# Minibinder variants against a Moritella thiol:disulfide interchange protein

The target was a thiol:disulfide interchange protein from Moritella.

Target sequence: MNLKSMLLLASSLVLQSTIPVLANNNFSLFANKPQSAPAFLPVEDAFVFSQLQQGENLNVFWQITEGYYLYKNKLRVTINGNDYTIDGLPAGKDYHDEYFGDVEIFQYELMLSVPVADVAPASEITIHYQGCAVAGLCYPPMTKTFISQ

Starting binder sequence: SEREALEEYYKDFKKYRKEIYKELKKIKNKKEFERWLRKFFKKKGKDSDDYDYQIEILVPLLFLVKERYDNR

In silico complex, binder last:
């Protein structure tokens, strides 16, 4: 029997290394080199979203492509249209951009867990997020909706 | 479940993310990656409870991301 009673809710703390190693290389899951596509990736490739209900939690994961970031204060979860308060999001990185000024961001990866033990089966869960390219493009707010088991 | 336990458990993944992602790119079989990851953390002196939890929680999510890239 695996450690089901010790299921982790991942709070992704992605700290940029300040050691001489450049923090902007090779942290994307599949990027070995910058892509030479159009100036900016499609939003689904900039922020690769996955989710899986694992026991009593819905676990949500973003692979955040190098050169992109998510806003901490734009993360929102609703269950059947009602706000779910995300407690204990990890510390992000302080950042400044021209769209929202002084913000807190996540880079590389982010994981959230939504407890669903007390959520009725077949509940609608919507994840809201928004991010930008470091190079200056900000994407519209995104949503991902799925049905709890 | 418990945010603090998950954060502590996830810290080893974050510490070694470059090497883990490099291997994930190469391995096409989820079971083979799980075996590699168990051996990897064992070499780093981790208790089985630590890497079993990372395998149970994170590896399925990582493979969903990998499948998206593999299907592009």
């Amino acid at each position: 029997m695996n450690l089901k009673s010790m299921l982790l809710l991942a709070s992704s703390l992605v700290l940029q290394s300040t050691i001489p190693v450049l923090a902007n290389n090779n942290f994307s899951l599949f990027a070995n080199k910058p892509q030479s596509a159009p100036a900016f990736l499609p939003v689904e490739d900039a922020f690769v979203f996955s989710q899986l209900q694992q026991g009593e939690n819905l676990n949500v994961f973003w692979q955040i492509t190098e050169g992109y970031y998510l806003y901490k204060n734009k993360l929102r979860v609703t269950i059947n249209g009602n706000d779910y308060t995300i407690d204990g999001l990890p510390a992000g990185k302080d950042y400044h951009d021209e769209y929202f000024g002084d913000v807190e961001i996540f880079q590389y990866e982010l994981m959230l867990s939504v407890p669903v033990a007390d959520v009725a089966p077949a509940s609608e869960i919507t994840i809201h997020y928004q991010g930008c390219a470091v190079a200056g493009l900000c994407y519209p707010p995104m949503t991902k909706t799925f049905i709890s088991q | 479940s418990e945010r603090e336990a998950l954060e502590e458990y996830y810290k080893d993944f974050k510490k070694y993310r470059k090497e883990i992602y490099k291997e994930l790119k190469k391995i096409k079989n989820k079971k083979e990656f799980e075996r590699w990851l168990r051996k990897f953390f064992k070499k780093k002196g981790k208790d089985s409870d630590d890497y079993d939890y990372q395998i149970e929680i994170l590896v399925p999510l990582l493979f969903l991301v990998k499948e998206r890239y593999d299907n592009r």

All structures and binding outcomes described here were computed, and none was measured.

## 1. Y53L

The change Y53L was made in helix 3 of the starting binder, where Tyr53 had no persistent contact with the target. Predicted affinity was about the same, and the start remained the running best. Leu53 found no lasting partner either. The binder shifted, bringing its Leu61 against target Ser50 and its Tyr69 against target Gln63, without evident benefit.

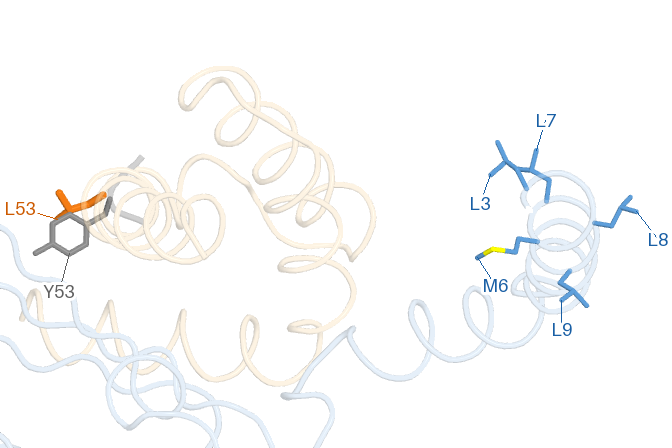
Y53L, with the old side chain in gray, the new one in orange, and target Leu3, Met6, Leu7, Leu8 and Leu9 in blue. Dashes in these pictures mark polar contacts in a single prediction; the discussion ignores those that don't recur across predictions.

## 2. L6Y+V65W

Binder Leu6, in helix 1, only grazed target Ser113, while Val65, in helix 3, sat against target Leu29, Val48, Phe61 and Gln63. With L6Y+V65W, the design came out behind in the prediction. The variant could not be placed reliably on the target. Tryptophan may have been too large for the valine's space, but the two changes were not separated.

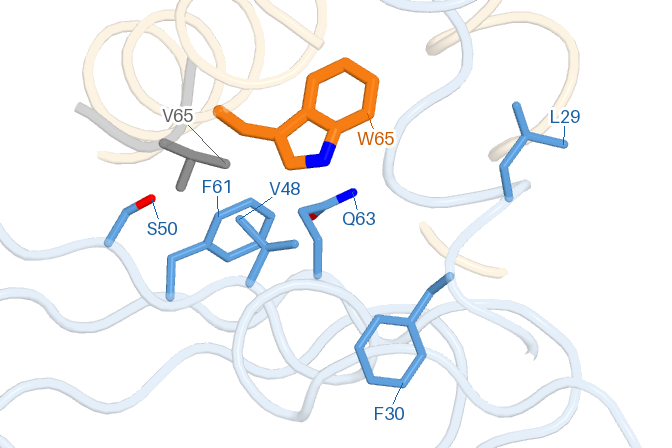
V65W among target Leu29, Phe30, Val48, Ser50, Phe61 and Gln63.

## 3. R68Y

R68Y replaced an arginine near the end of binder helix 3 that formed a salt bridge with target Glu44. Predicted affinity was far higher, and the variant became the running best. Tyr68 hydrogen-bonded to target Asp45 and lay against Val48. In the shifted pose, binder Leu61 rested on target Ser50 and binder Tyr69 hydrogen-bonded to target Gln63. Tyrosine probably suited this mixed patch by offering a ring to the valine and a hydroxyl to the carboxylate.

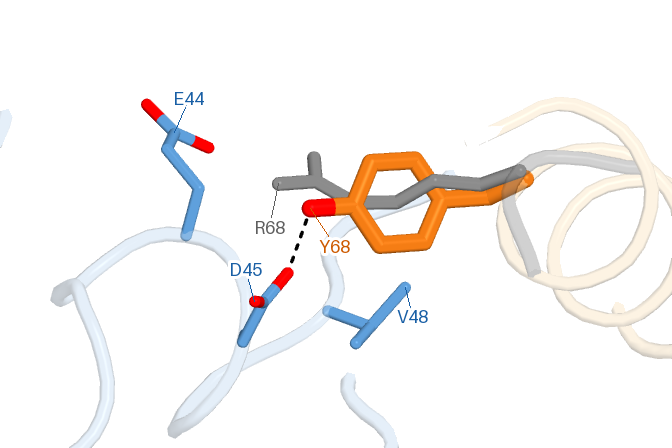
R68Y beside target Glu44, Asp45 and Val48.

## 4. Y10Q

Before the change Y10Q, binder Tyr10 in helix 1 lay across target Pro90, Glu109 and Leu110 and hydrogen-bonded to the Glu109 backbone. The variant was a far poorer predicted binder than the running best. Its pose was too uncertain to assign contacts. In this sequence, the ring may have helped seat helix 1.

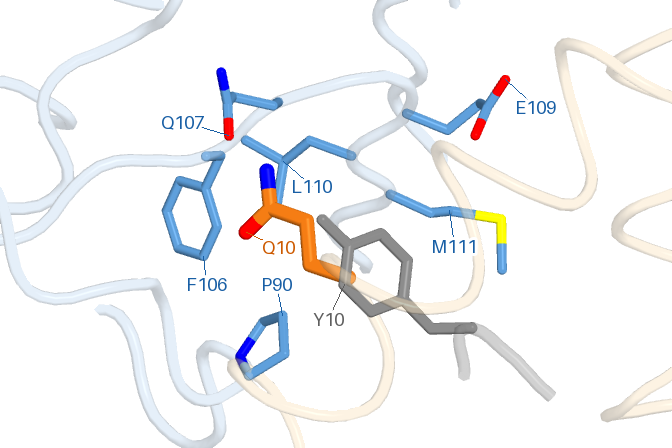
Y10Q overlaid on the earlier design's pose, near target Pro90, Glu109, Leu110 and Met111.

## 5. Y21A+L61Y

Binder Tyr21 touched and hydrogen-bonded to target Glu109. Binder Leu61 nestled among target Ser50, Gln51, Asn59, Phe61 and Met111, with a backbone hydrogen bond to Ser50. Together, Y21A+L61Y was expected to hurt greatly. No dependable pose emerged. Either losing the bond to Glu109 or crowding the leucine's site could have been responsible.

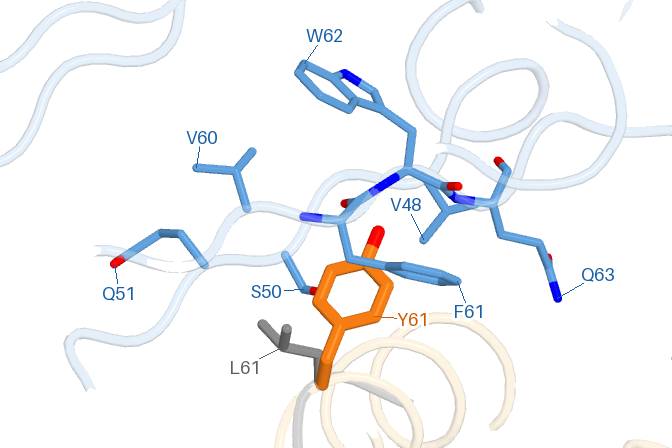
L61Y overlaid on the earlier design's pose, with target Ser50, Gln51, Phe61 and their neighbors.

## 6. Y9F

Y9F removed the hydroxyl from binder Tyr9, a helix 1 residue without a stable target contact. The variant came out ahead in the prediction and became the running best, carrying R68Y with it. Phe9 did not engage the target either, though binder Glu7 gained a hydrogen bond to the backbone of target Ala91. The effect may have been indirect, through how helix 1 settled.

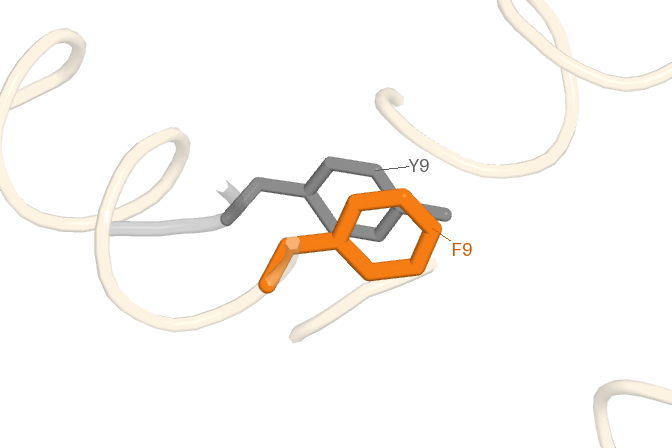
Y9F, with no target residue near enough to be drawn.

## 7. L61Y

L61Y was next made alone. Binder Leu61 contacted target Ser50, Gln51, Leu52, Asn59, Phe61 and Met111, and its backbone hydrogen-bonded to Ser50. Predicted affinity was much lower.

Tyr61 hydrogen-bonded to target Gln54 and the Leu52 backbone, but lost Ser50 as the pose moved. Binder Ile57 also lost its packing and backbone bond with target Gln54, and binder Arg3 left target Gly88. The larger side chain seemingly fitted only by displacing the binder, a cost its new bonds did not repay.

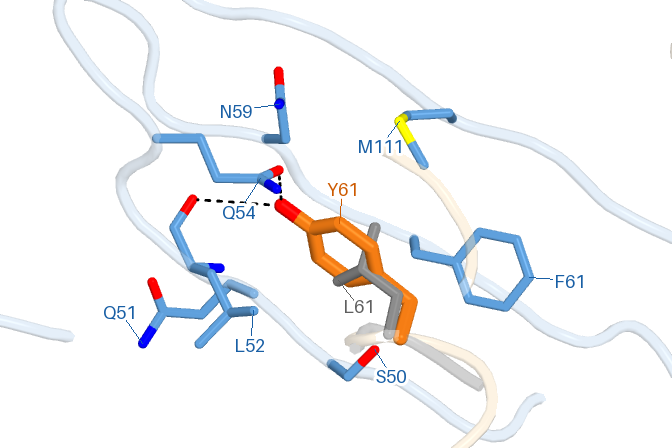
L61Y with the old binder overlaid on the new pose, among target Ser50, Gln51, Leu52, Gln54, Asn59, Phe61 and Met111.

## 8. Y10Q

Y10Q was made on the running best containing Phe9, where binder Tyr10 leaned on target Glu109 and Met111. This variant was a better predicted binder, and the change was carried forward.

Gln10 touched target Met111 and hydrogen-bonded to its backbone. Binder Leu6 also reached Met111, and binder Leu64 reached target Leu52. The only sequence difference from variant 4 was Y9F. Beside Phe9, Tyr10 already lacked its bond to the target Glu109 backbone, so there was plausibly less to lose, and an amide can pair well with the exposed backbone of a strand.

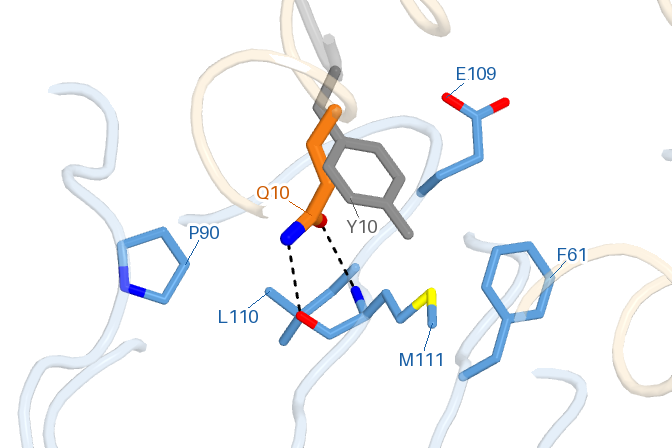
Y10Q with target Phe61, Pro90, Glu109, Leu110 and Met111.

## 9. E2P+L64E

Binder Glu2 only brushed target Asn57 and Ser113, whereas binder Leu64 rested on target Ser50 and Leu52. The pair E2P+L64E was expected to hurt and was not kept. Pro2 made no lasting contact, and Glu64 retained Ser50 but lost Leu52. Binder Pro60 picked up that leucine, while binder Tyr69 lost its bond to target Gln63. Placing a charge beside a hydrophobic side chain was one likely cost, although the proline may have contributed.

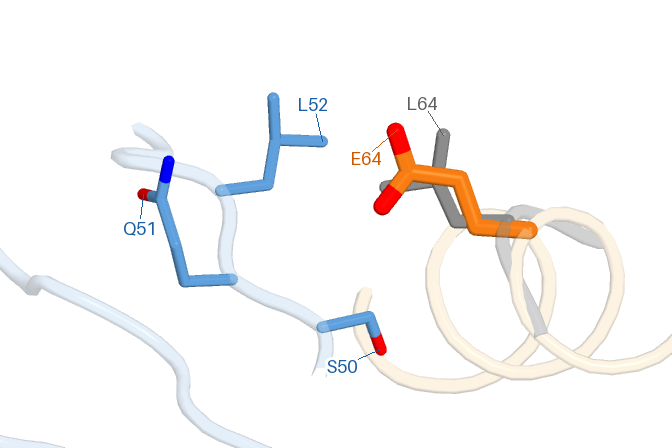
L64E next to target Ser50, Gln51 and Leu52.

## 10. E2K

E2K reversed the charge of binder Glu2, which lay just within reach of target Asn57 and Ser113. The prediction put the variant about level with the running best, which stayed in place. Lys2 had no regular partner on the target, suggesting that charge mattered little here.

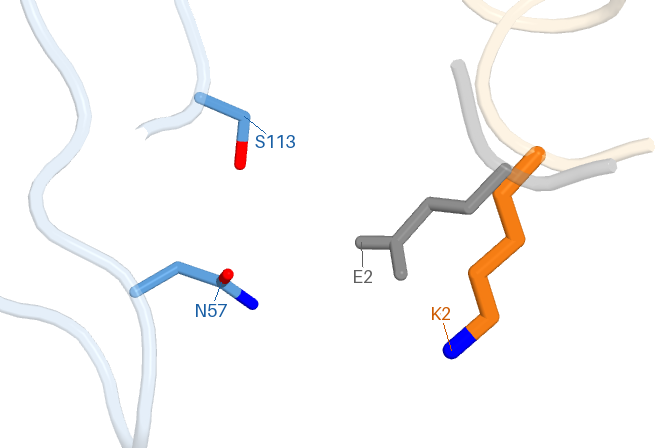
E2K near target Asn57 and Ser113.

## 11. E2D

E2D kept the charge of binder Glu2 but shortened the side chain that skimmed target Asn57 and Ser113. Predicted affinity was essentially unchanged, and the glutamate was retained. Asp2 held no persistent contact, consistent with a position at the fringe of the interface.

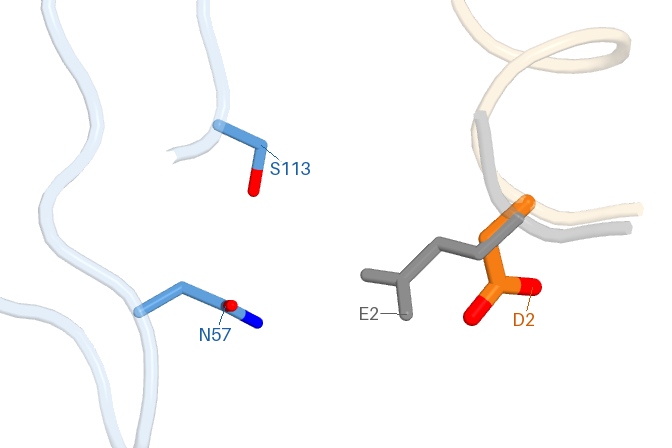
E2D near target Asn57 and Ser113.

## 12. L58I+L61Y

L58I+L61Y altered two leucines in binder helix 3. Leu58 lay against target Phe61 and Met111, while Leu61 touched target Ser50, Gln51, Leu52, Asn59 and Phe61 and made its backbone bond to Ser50. The variant came out far behind in the prediction. Its placement on the target was unresolved. L61Y had been costly alone and could account for this, so the effect of Ile58 remained unknown.

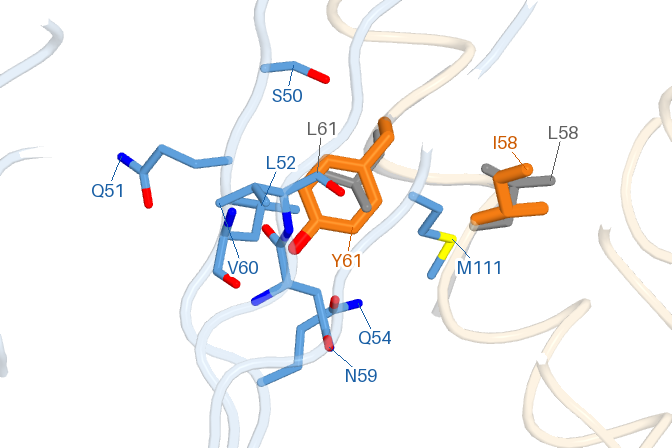
L58I+L61Y overlaid on the earlier design's pose, with target Ser50, Gln51, Leu52, Gln54, Asn59, Val60 and Met111.

## 13. E56S+L58T

Binder Glu56 made only glancing contact with target Gln54, and binder Leu58 covered target Phe61 and Met111. E56S+L58T gave a much poorer predicted binder. Neither new residue held on to the target, and the pose moved. Binder Glu7 lost its bond to target Ala91, and binder Arg17 and Tyr21 lost their salt bridge and packing, respectively, with target Glu109. Threonine was probably too short and polar to replace the leucine, though its effect was not isolated.

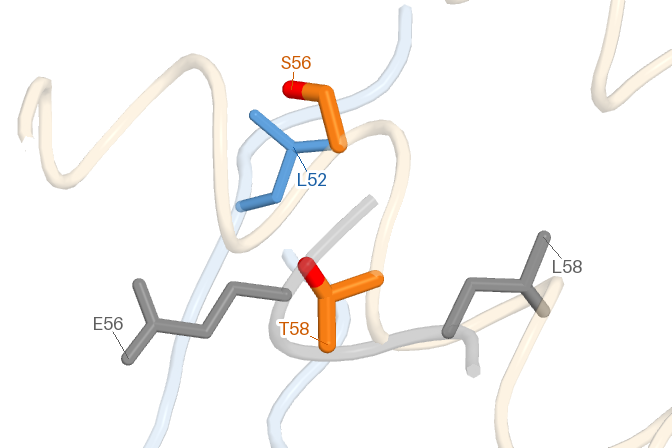
E56S+L58T with the old binder overlaid on the new pose, alongside target Leu52.

## 14. L58K

L58K put a charged side chain where binder Leu58 met target Phe61 and Met111. The change was expected to hurt severely. Lys58 still reached Met111 but no longer Phe61. Binder Glu7 lost target Pro90 and Ala91, and the salt bridge from binder Arg17 to target Glu109 disappeared. Lysine's flexible chain and charged tip were likely a poor match for this nonpolar patch.

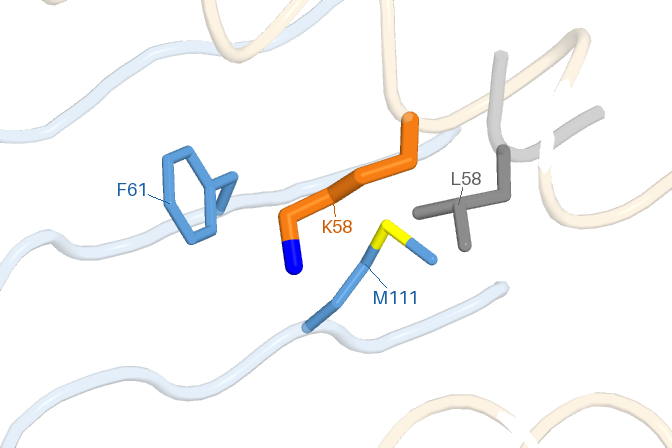
L58K with target Phe61 and Met111.

## 15. I57Q

Binder Ile57 touched target Gln54, Asn59 and Met111, and its backbone hydrogen-bonded to Gln54. I57Q was expected neither to help nor to hurt appreciably, and was not adopted. Gln57 kept both interactions with Gln54 and hydrogen-bonded to Asn59, but gave up Met111. Binder Phe9 and Phe13 now met that methionine, and binder Leu61 reached target Val60. Gains and losses may have cancelled.

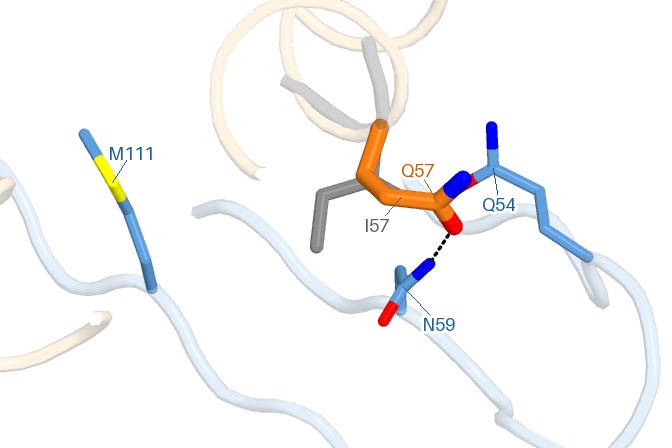
I57Q among target Gln54, Asn59 and Met111.

## 16. L58V

L58V substituted a smaller hydrophobic residue for binder Leu58, the partner of target Phe61 and Met111. Predicted affinity fell far below that of the running best. The model gave no trustworthy arrangement of the complex. Hydrophobicity alone was apparently insufficient, and together with the threonine and lysine variants this suggested a need for leucine's reach and shape as well.

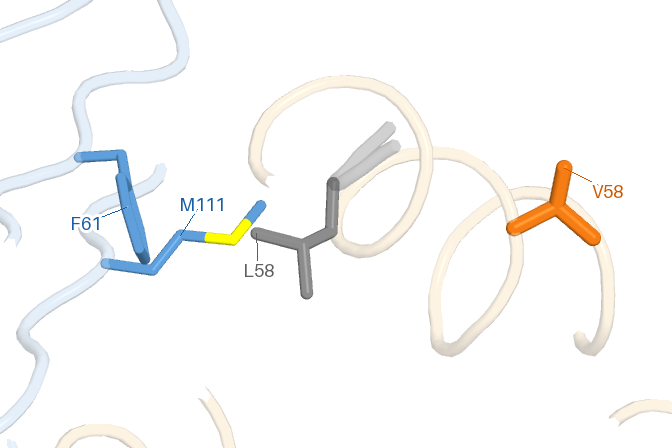
L58V overlaid on the earlier design's pose, with target Phe61 and Met111.

## 17. R38K+I57S

Binder Arg38, in helix 2, had no sustained target contact. Binder Ile57 lay against target Gln54, Asn59 and Met111, with a backbone bond to Gln54. R38K+I57S came out ahead in the prediction, and both changes entered the running best.

Lys38 stayed out of the interface, and Ser57 kept only the backbone bond. Binder Phe9 and Phe13 closed onto target Met111 and binder Pro60 onto target Leu52, while binder Glu7 let go of target Pro90 and Ala91. A small residue at 57 may have let its neighbors settle closer. However, similar Met111 contacts had brought no net gain with I57Q, and neither change was tested alone.

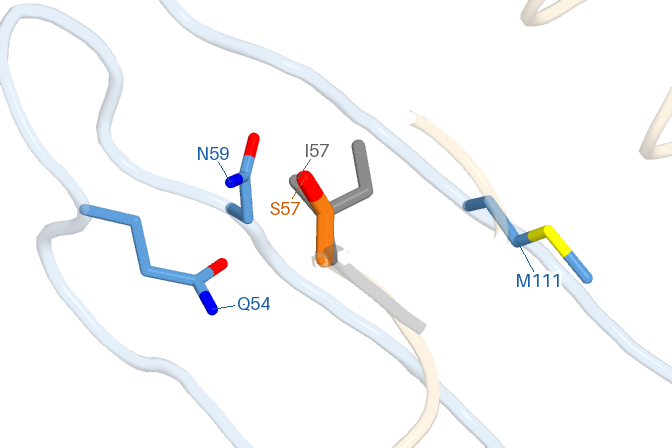
I57S among target Gln54, Asn59 and Met111.

## 18. R17F

R17F replaced binder Arg17, which lay along target Tyr108 and formed a salt bridge with Glu109. The result was a far poorer predicted binder. No reliable pose was found. A phenyl ring might pack against a tyrosine but cannot pair with a carboxylate as arginine does, so loss of the salt bridge was a plausible cause.

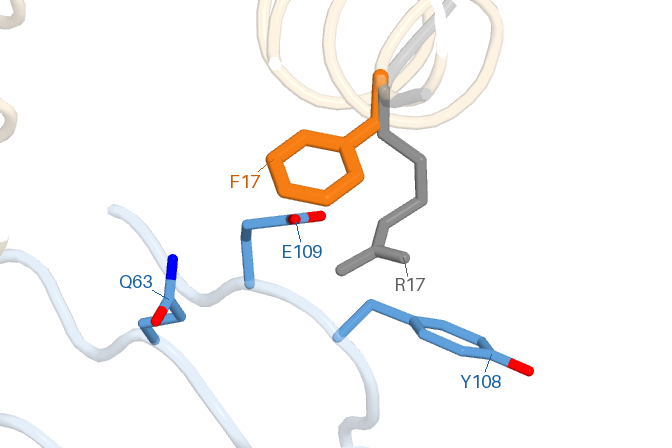
R17F overlaid on the earlier design's pose, near target Gln63, Tyr108 and Glu109.

## 19. R17W+S57Y

R17W+S57Y put aromatic residues at binder Arg17, the partner of target Tyr108 and Glu109, and at binder Ser57, whose backbone bonded to target Gln54. Predicted affinity was much lower, and the running best stood. The binder's position was too uncertain to read contacts from. Tryptophan, like phenylalanine, could not supply the salt bridge, and Tyr57 may have added crowding, but their shares could not be separated.

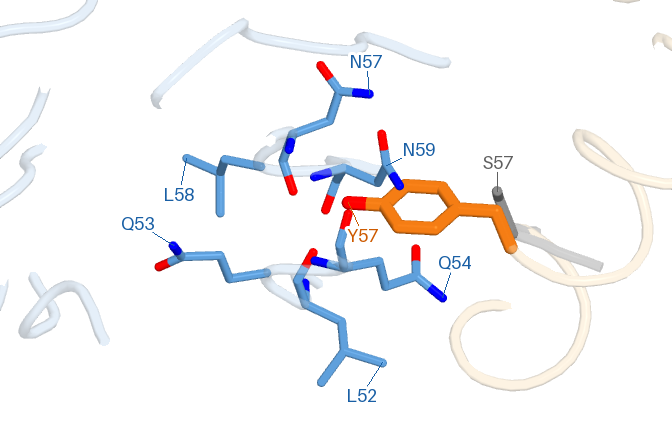
S57Y overlaid on the earlier design's pose, with target Leu52, Gln54, Asn59 and their neighbors.

## The final design

The best design overall was variant 17, carrying Y9F+Y10Q+R38K+I57S+R68Y. Its predicted affinity was far higher than that of the start, and its interface was modelled with confidence.

Final binder sequence: SEREALEEFQKDFKKYRKEIYKELKKIKNKKEFERWLKKFFKKKGKDSDDYDYQIESLVPLLFLVKEYYDNR

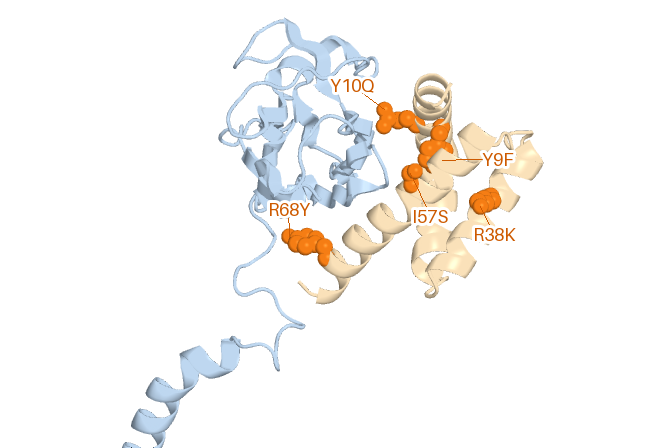
The final complex, with the target in pale blue, the binder in pale orange and the side chains that differ from the start as orange spheres.

## What the predictions favored for this target

The predictions favored a hydrophobic face on binder helix 3, laid across the target's strands. Binder Leu58 covered target Phe61 and Met111, and binder Leu61 fitted among target Ser50, Gln51, Leu52, Asn59 and Phe61. Leucine was preferred over every alternative tried at these positions. Binder Pro60, Leu62, Leu64 and Val65 extended the face. At its end, tyrosine was strongly favored over arginine at binder position 68, where it joined target Asp45 and Val48. Nearby, binder Tyr69 bonded to target Gln63 and binder Arg72 paired with target Asp45.

On helix 1, the favored arrangement had binder Arg17 and Tyr21 holding target Glu109, with binder Leu6, Phe9, Gln10 and Phe13 gathered around target Met111. Glutamine at binder position 10 was expected to help only once Phe9 was present. Position 57 kept its backbone bond to target Gln54 as isoleucine, glutamine or serine, with serine favored in combination with binder Lys38. Binder positions 2 and 53 were indifferent to the changes tried.

The predictions argued against a shorter or charged residue at binder position 58, tyrosine at 61, and an aromatic ring in place of Arg17. Glutamate at 64, tryptophan at 65 and tyrosine at 57 also looked unfavorable, though each was seen only alongside another change.